The target, chloramphenicol phosphotransferase, had the sequence: MLRLHRWIVLGEFRTMSVFVLLLGFPGVGKLTIAKELGSLISAKIVDNHWFNNPILRLLDDDQTAPLPKGVWEYTGRVRQAVLDAITAYSGPSANFIFTHAGVESDERSTRTYQQFFDAARQRAAVFVPVRLLCAEEELARRVSSPARRDHLKTTDVETSRSRSQQAVVLDIPHQHALTLDVTFMSPLESAAAIRDHVARRSA

The starting design was a 77-residue minibinder: MDYDYSFPEFLRRLIRALEKGRISPAQAERQVLRYLSKAPGLTDDEKEVLEFLIMYIYDNPGDKESVIAALRFFAGD

The predicted pose of the binder on its target:
Amino acid sequence: MLRLHRWIVLGEFRTMSVFVLLLGFPGVGKLTIAKELGSLISAKIVDNHWFNNPILRLLDDDQTAPLPKGVWEYTGRVRQAVLDAITAYSGPSANFIFTHAGVESDERSTRTYQQFFDAARQRAAVFVPVRLLCAEEELARRVSSPARRDHLKTTDVETSRSRSQQAVVLDIPHQHALTLDVTFMSPLESAAAIRDHVARRSA
Amino acid sequence: MDYDYSFPEFLRRLIRALEKGRISPAQAERQVLRYLSKAPGLTDDEKEVLEFLIMYIYDNPGDKESVIAALRFFAGD
């Protein structure tokens, strides 16, 4: 029985909104985890591709020139427009899950984080940044070969050594922050751990 | 018809072209963008990797060795 449902009395009390931000290196399974988590907490999934695609599709015909300066500023404006629409149109109890790679050394990743943080504040939502870590060997396996996905040994010493290479994923302190190593977890197990964390933070 | 290649083979072709000096990092970035836009059957994870590579190359245009290293990592070599 979900603690969130018991602590937030529906109808007569303003149900709190939760904004989960999943950060993780490409290949960690952010969207798959987001889909599982969305089912567990009844949240809409807003994938980072939504913000990039409208801009990048304008630029897919030229194979020689560098991408124009400011391309990532325009993707940021798309993101802000969507966040503003969430603030204006979504129900006060609606939950959202966002994804981003969150490269820590990148000023843009920090600004993107701030956009989500500010949107959660504007809605008086509980903001839950989640940093997903995965061993480098497992990341490569998840991306390059679907047929190899299902049989990783839990005692792989080489996998443990690879984890330090994930240090670049954005790690901004927050009272509700979670860092979760998903190397040996299914997407559902990862989502359940995040759901349980969210429940503890909404109390 | 560059998008007929599988995801790992596409990355390996970019690596070879970069190593041989046939393309610049900016040209590699553009080829990644076109592959993302046109290739059929890309998984969600593959799309995310391709978007990351576009951004990574954009941020590191003078660092061919780092670009090649990133491509090798995702090609599964």

The site combined nonpolar target residues, including Phe25, Pro26, Leu67 and Trp72, with charged ones such as Lys30 and Asp60. The binder met it mainly through helices 2 and 3. All structures and effects on binding described here came from computation rather than experiment. Each round made replacements in the parent sequence, the best binder so far, and the contact partners named are always target residues.

## Round 1

A26D, E29R, R34Y and E46F were tried together. Ala26 had touched Pro66, Glu29 Leu67, and Arg34 Asp60, Asp61 and Gln63, while Glu46 grazed Val143. Computed binding went down sharply. Phe46 reached Pro146, but the other three positions largely released the target's 60–67 loop, which probably outweighed that gain.

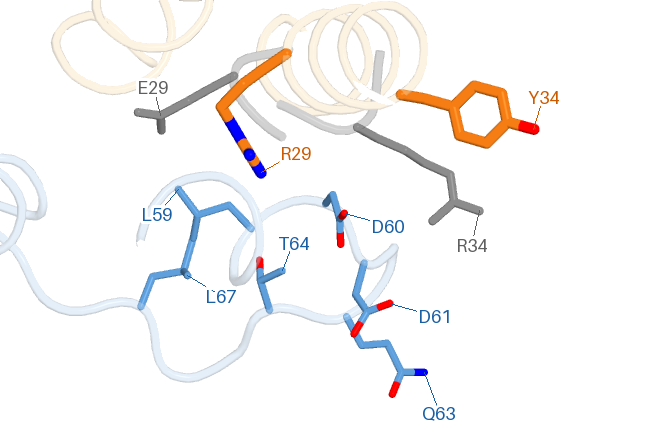
R34Y and E29R are shown near target Asp61 and Leu67, with old side chains gray, new ones orange and target residues blue. Here and below, any dashes link polar atoms that lie close in one sampled model; some don't hold up in repeat predictions, and the text doesn't count them.

## Round 2

S37D, D44M, D59Q and F73N altered Ser37, hydrogen-bonded to Arg57 and Asp60; Asp44 and Asp59, paired with Lys35 and Arg108; and Phe73, which lay against Phe25, Glu136 and Leu139. A large fall in computed binding followed. Asp37 paired with Arg57, apparently too little compensation for two lost salt bridges and the ring's packing.

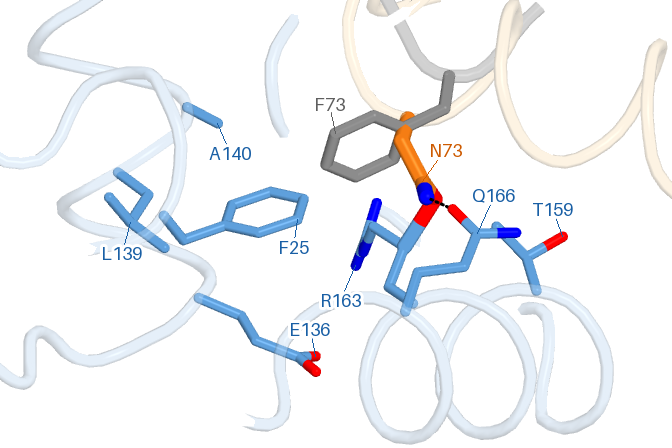
F73N is shown with target Phe25, Leu139 and Arg163.

## Round 3

E29N, L33F, D44G and F73R replaced residues touching Leu67, Leu59, Lys35 and Leu139, respectively. Computed binding dropped steeply. Phe33 shifted toward Leu56 and Arg73 paired with Glu136, but Asn29 and Gly44 made little contact. Several losses may have added up.

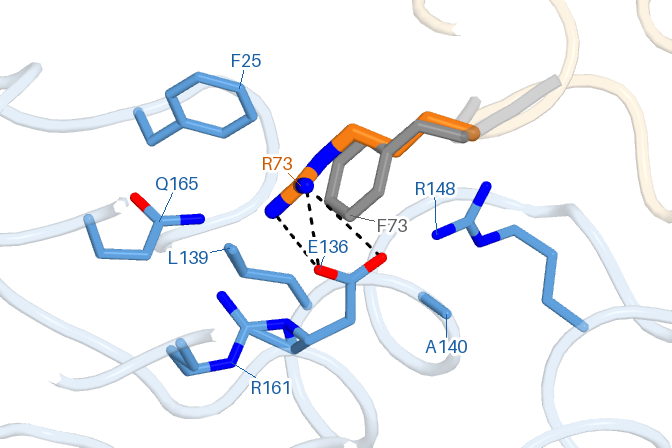
F73R appears beside target Phe25, Glu136 and Leu139.

## Round 4

E29Q and Y58H changed two neighbours of target Leu67, the tyrosine also touching Val71 and Trp72. Computed binding was essentially unchanged, and the parent sequence stood. Gln29 kept its contact, while His58 hydrogen-bonded to Trp72 and the Pro68 backbone, perhaps offsetting lost packing.

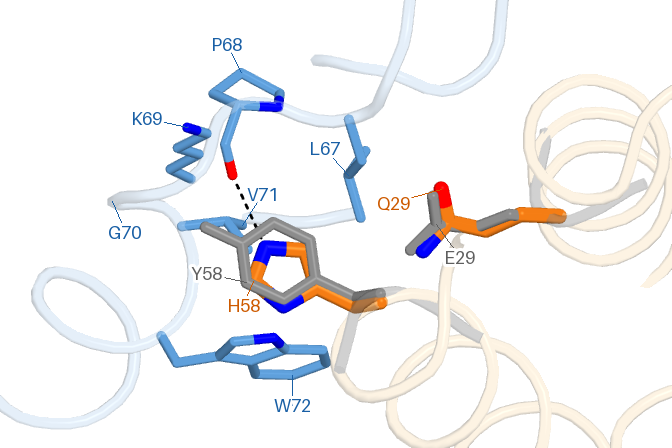
Y58H and E29Q are drawn with target Leu67 through Trp72.

## Round 5

F52W and I54N lay in helix 3, where Phe52 rested on Phe25, Pro26 and Val103, and Ile54 on Trp72. Computed binding went far down. Trp52 no longer reached Val103, and Asn54 only brushed Trp72, suggesting poorer nonpolar packing at either or both positions.

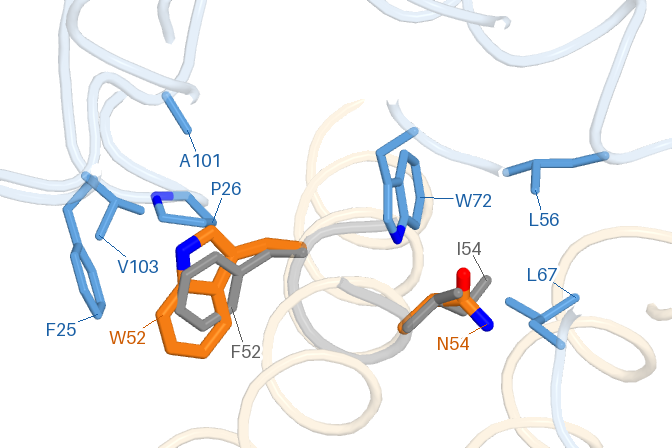
F52W and I54N appear with target Phe25, Trp72 and Val103.

## Round 6

The replacements were E29Q, L36Y, S37F and E48D. Glu29 had touched Leu67, Ser37 Arg57 and Asp60, and Glu48 Pro26 and Lys30; Leu36 lacked a steady partner. Computed binding went up, and all four entered the parent sequence. Tyr36 hydrogen-bonded to Asn53, and Phe37 spread across Asn53, Leu56, Arg57 and Asp60, while Gln29 and Asp48 preserved existing contacts. The added aromatic surface was a plausible cause, although no replacement was tested alone.

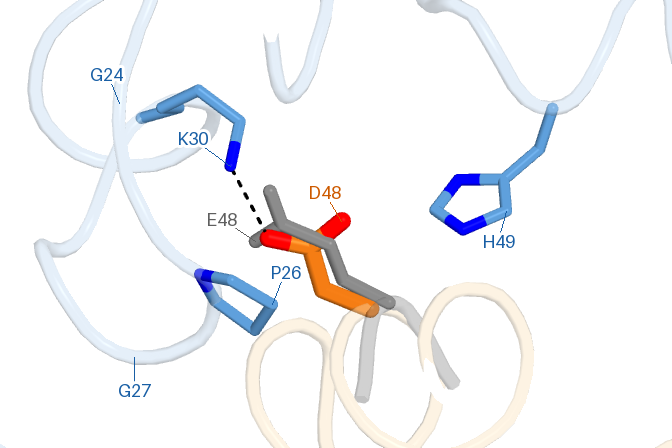
E48D is shown with target Pro26, Lys30 and His49.

## Round 7

Q27E, Q29E, V49A and E51M affected contacts with Thr64, Leu67, Pro26 and Val143, and His49 and Asn52, respectively. Computed binding held level, and none was kept. Ala49 nearly lost contact, whereas Met51 exchanged a hydrogen bond for packing against Leu56, possibly balancing the loss.

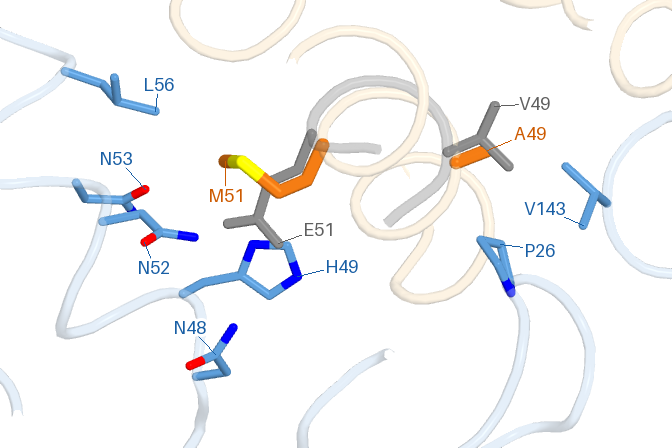
E51M and V49A are drawn with target Pro26, Asn52 and Leu56.

## Round 8

E46Q, V49A, F52V and Y58H spanned helix 3. Glu46 had grazed Val143, Val49 and Phe52 had shared Pro26, and Tyr58 had rested on Val71 and Trp72. With no clear change in computed binding, the parent sequence remained. Ala49 and Val52 retained only Pro26, but new hydrogen bonds from Gln46 and His58 may have compensated.

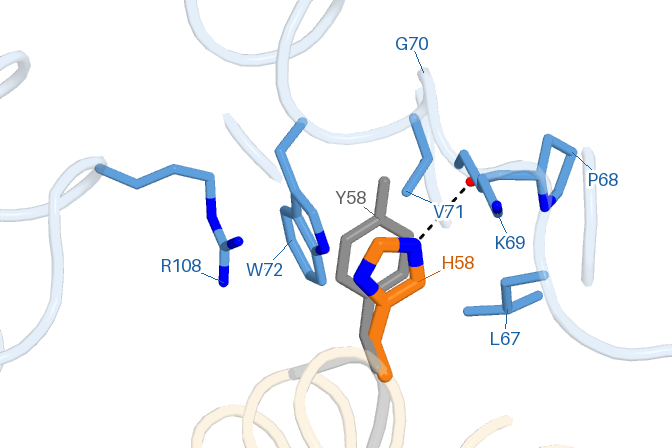
Y58H appears with target Pro68, Lys69 and Trp72.

## Round 9

A26L, D48Y, F52M and F73L replaced partners of Pro66, Lys30, Val103 and Leu139, respectively. Computed binding went down. Tyr48 hydrogen-bonded to Asp47 and Thr99 but could not form the Lys30 salt bridge, and Met52 lost Val103. Either loss could have contributed.

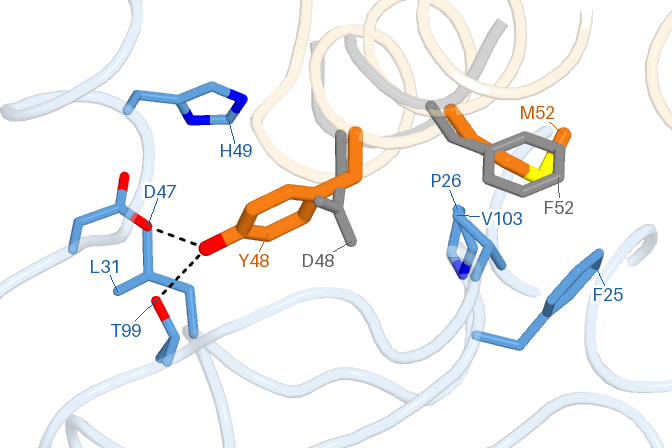
D48Y and F52M are shown with target Pro26, Asp47 and Thr99.

## Round 10

K38R and E51Q changed a lysine paired with Asp60 and a glutamate touching His49 and hydrogen-bonded to Asn52. Computed binding rose, and both were carried forward. Arg38 preserved the salt bridge, while Gln51 bonded to both Asn52 and Asn53. An amide can donate as well as accept hydrogen bonds, which may have suited these asparagines, though the two effects were not separated.

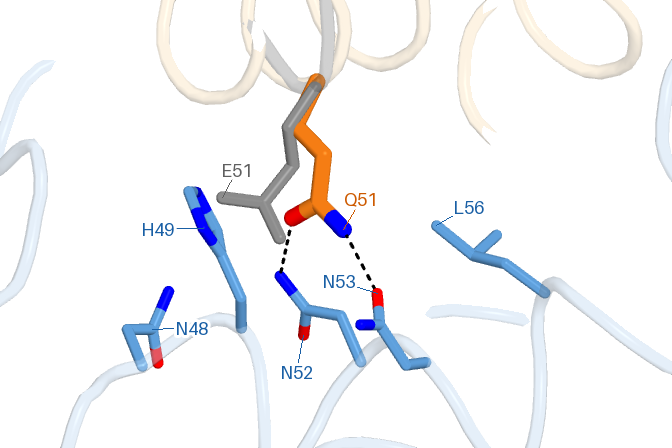
E51Q is drawn with target His49, Asn52 and Asn53.

## Round 11

R38F, F52D, F73M and A75E came next. Arg38 had paired with Asp60, Phe52 had covered Phe25, Pro26 and Val103, Phe73 had met Glu136, Leu139 and Ala140, and Ala75 had grazed Ser144. Computed binding fell heavily. Asp52 paired with Lys30 but left Phe25 and Val103, and Phe38 gave up the salt bridge. Placing charge against a nonpolar patch was probably costly.

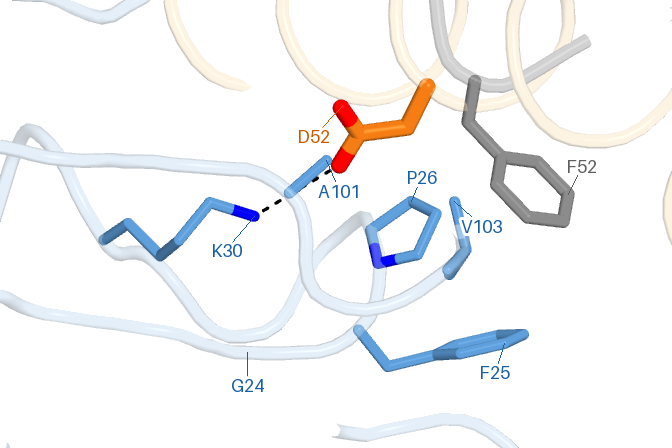
F52D appears with target Phe25, Lys30 and Val103.

## Round 12

D48A and I54W replaced an aspartate bonded to Lys30 and His49 and an isoleucine against Trp72. Computed binding went down markedly. Trp54 added Leu56, but Ala48 lost both polar interactions. The missing carboxylate was a likely cause, although the bulkier ring may also have mattered.

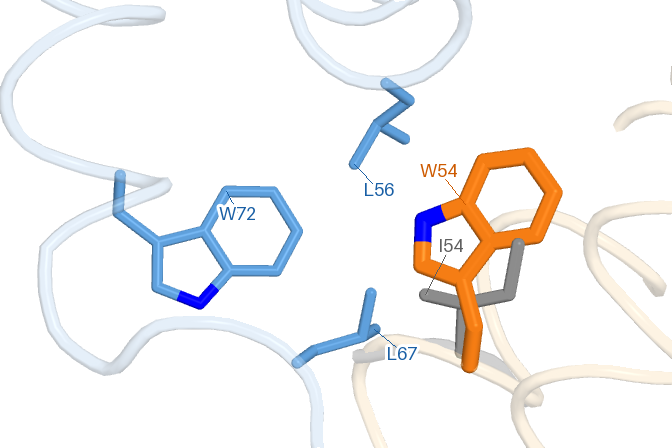
I54W is shown with target Leu56, Leu67 and Trp72.

## Round 13

L33Q and F37Y lay in helix 2, where Leu33 touched Leu59, Asp60 and Leu67, and Phe37 stretched from Asn53 to Asp60. Computed binding declined. Both new residues formed hydrogen bonds, Gln33 to the target backbone and Tyr37 to Asn53, but these seemingly did not repay the packing lost at Asp60 and Leu67.

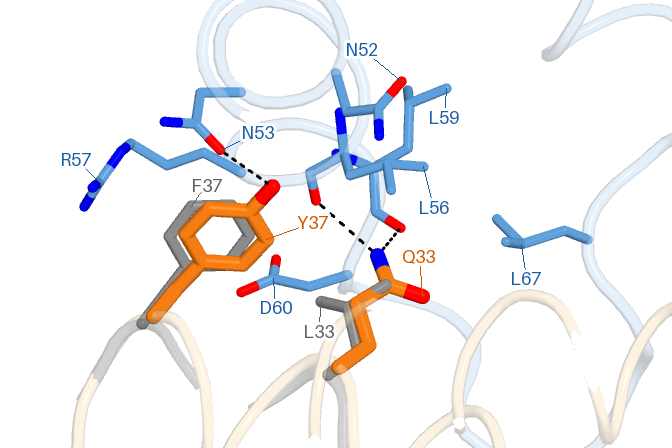
F37Y and L33Q are drawn with target Asn53, Leu56 and Leu59.

## Round 14

K47R and M55Q changed a lysine skimming His49 and a methionine against Trp72, Val103 and Glu104. Computed binding stayed about the same, and neither was adopted. Arg47 remained peripheral and Gln55 kept Trp72 and Glu104, suggesting that this position could spare Val103.

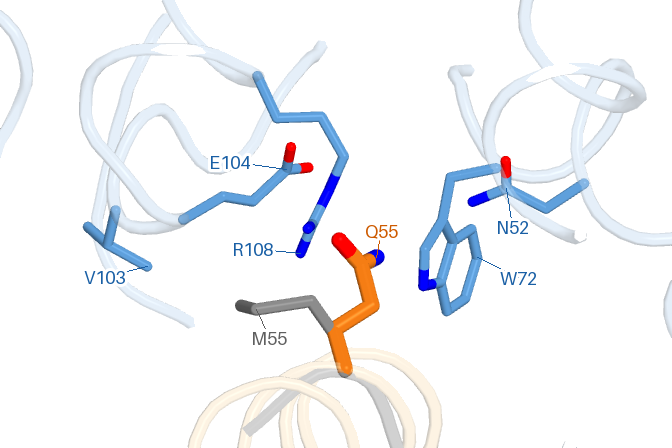
M55Q appears with target Trp72, Val103 and Glu104.

## Round 15

R38N, D44L, F52E and F74V replaced the salt-bridge partners of Asp60 and Lys35 and two rings lying on Phe25 and Pro26. Computed binding went down. Glu52 bonded to Lys30 and the Gly102 backbone, but both original salt bridges and both Phe25 contacts disappeared, probably outweighing the gain.

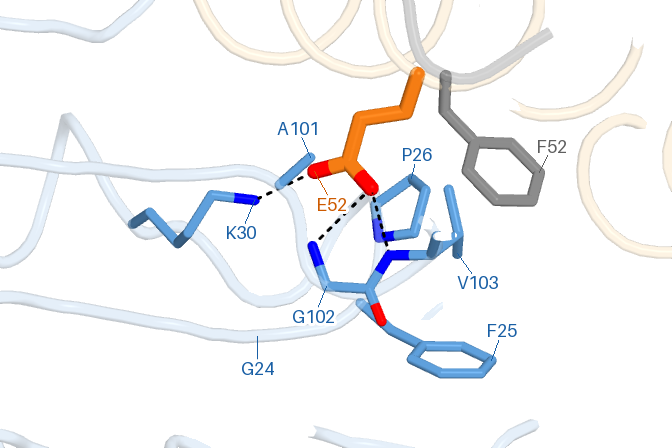
F52E is shown with target Phe25, Lys30 and Gly102.

## Round 16

L33A and D48N altered the leucine against Leu59, Asp60 and Leu67 and the aspartate contacting Pro26, Lys30 and His49. The result was a large drop in computed binding. Ala33 retained only Leu59, and Asn48 only His49. Because asparagine resembles aspartate in size, charge probably mattered at position 48, but the shortened residue 33 confounded that reading.

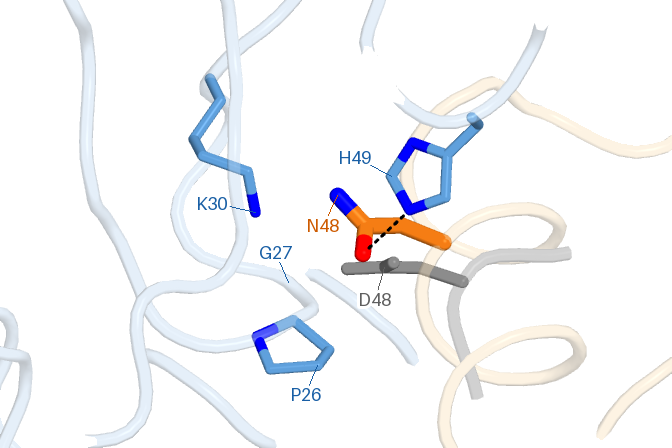
D48N is drawn with target Pro26, Lys30 and His49.

## The resulting design

The best design arose in round 10 and carried E29Q, L36Y, S37F, K38R, E48D and E51Q: MDYDYSFPEFLRRLIRALEKGRISPAQAQRQVLRYYFRAPGLTDDEKDVLQFLIMYIYDNPGDKESVIAALRFFAGD

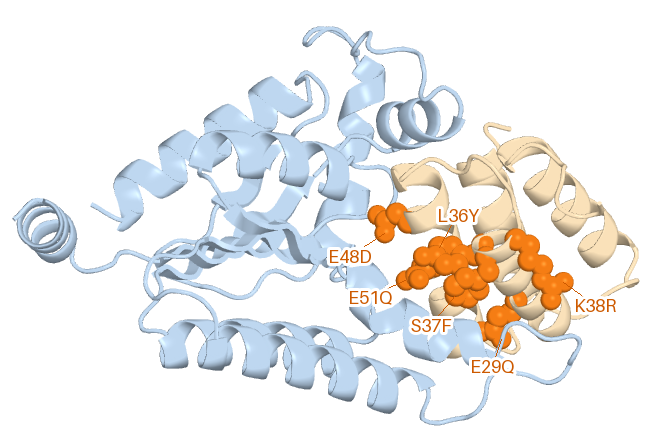
The final complex shows the target in pale blue and the binder in pale orange, with side chains that differ from the start as orange spheres.

On binder helix 2, the predictions favored arginines at 30 and 34 to hold the target's 60–67 loop, leucine at 33, aromatic rings at 36 and 37 near Asn53, and a positive charge at 38 for Asp60. On helix 3, they favored acids at 44 and 48 facing Lys35 and Lys30, glutamine at 51, and nonpolar Phe52 and Ile54, supported by Phe73 and Phe74 in helix 4. Binder positions 49, 55 and 58 tolerated the alternatives tried.

Since replacements always came in groups, these preferences remained inferences. The predictions argued against removing the charge at 44 or 48, replacing Leu33, Ile54 or Phe73, and putting an acid at 52. Every such variant had lower computed binding, even when it gained a hydrogen bond or salt bridge.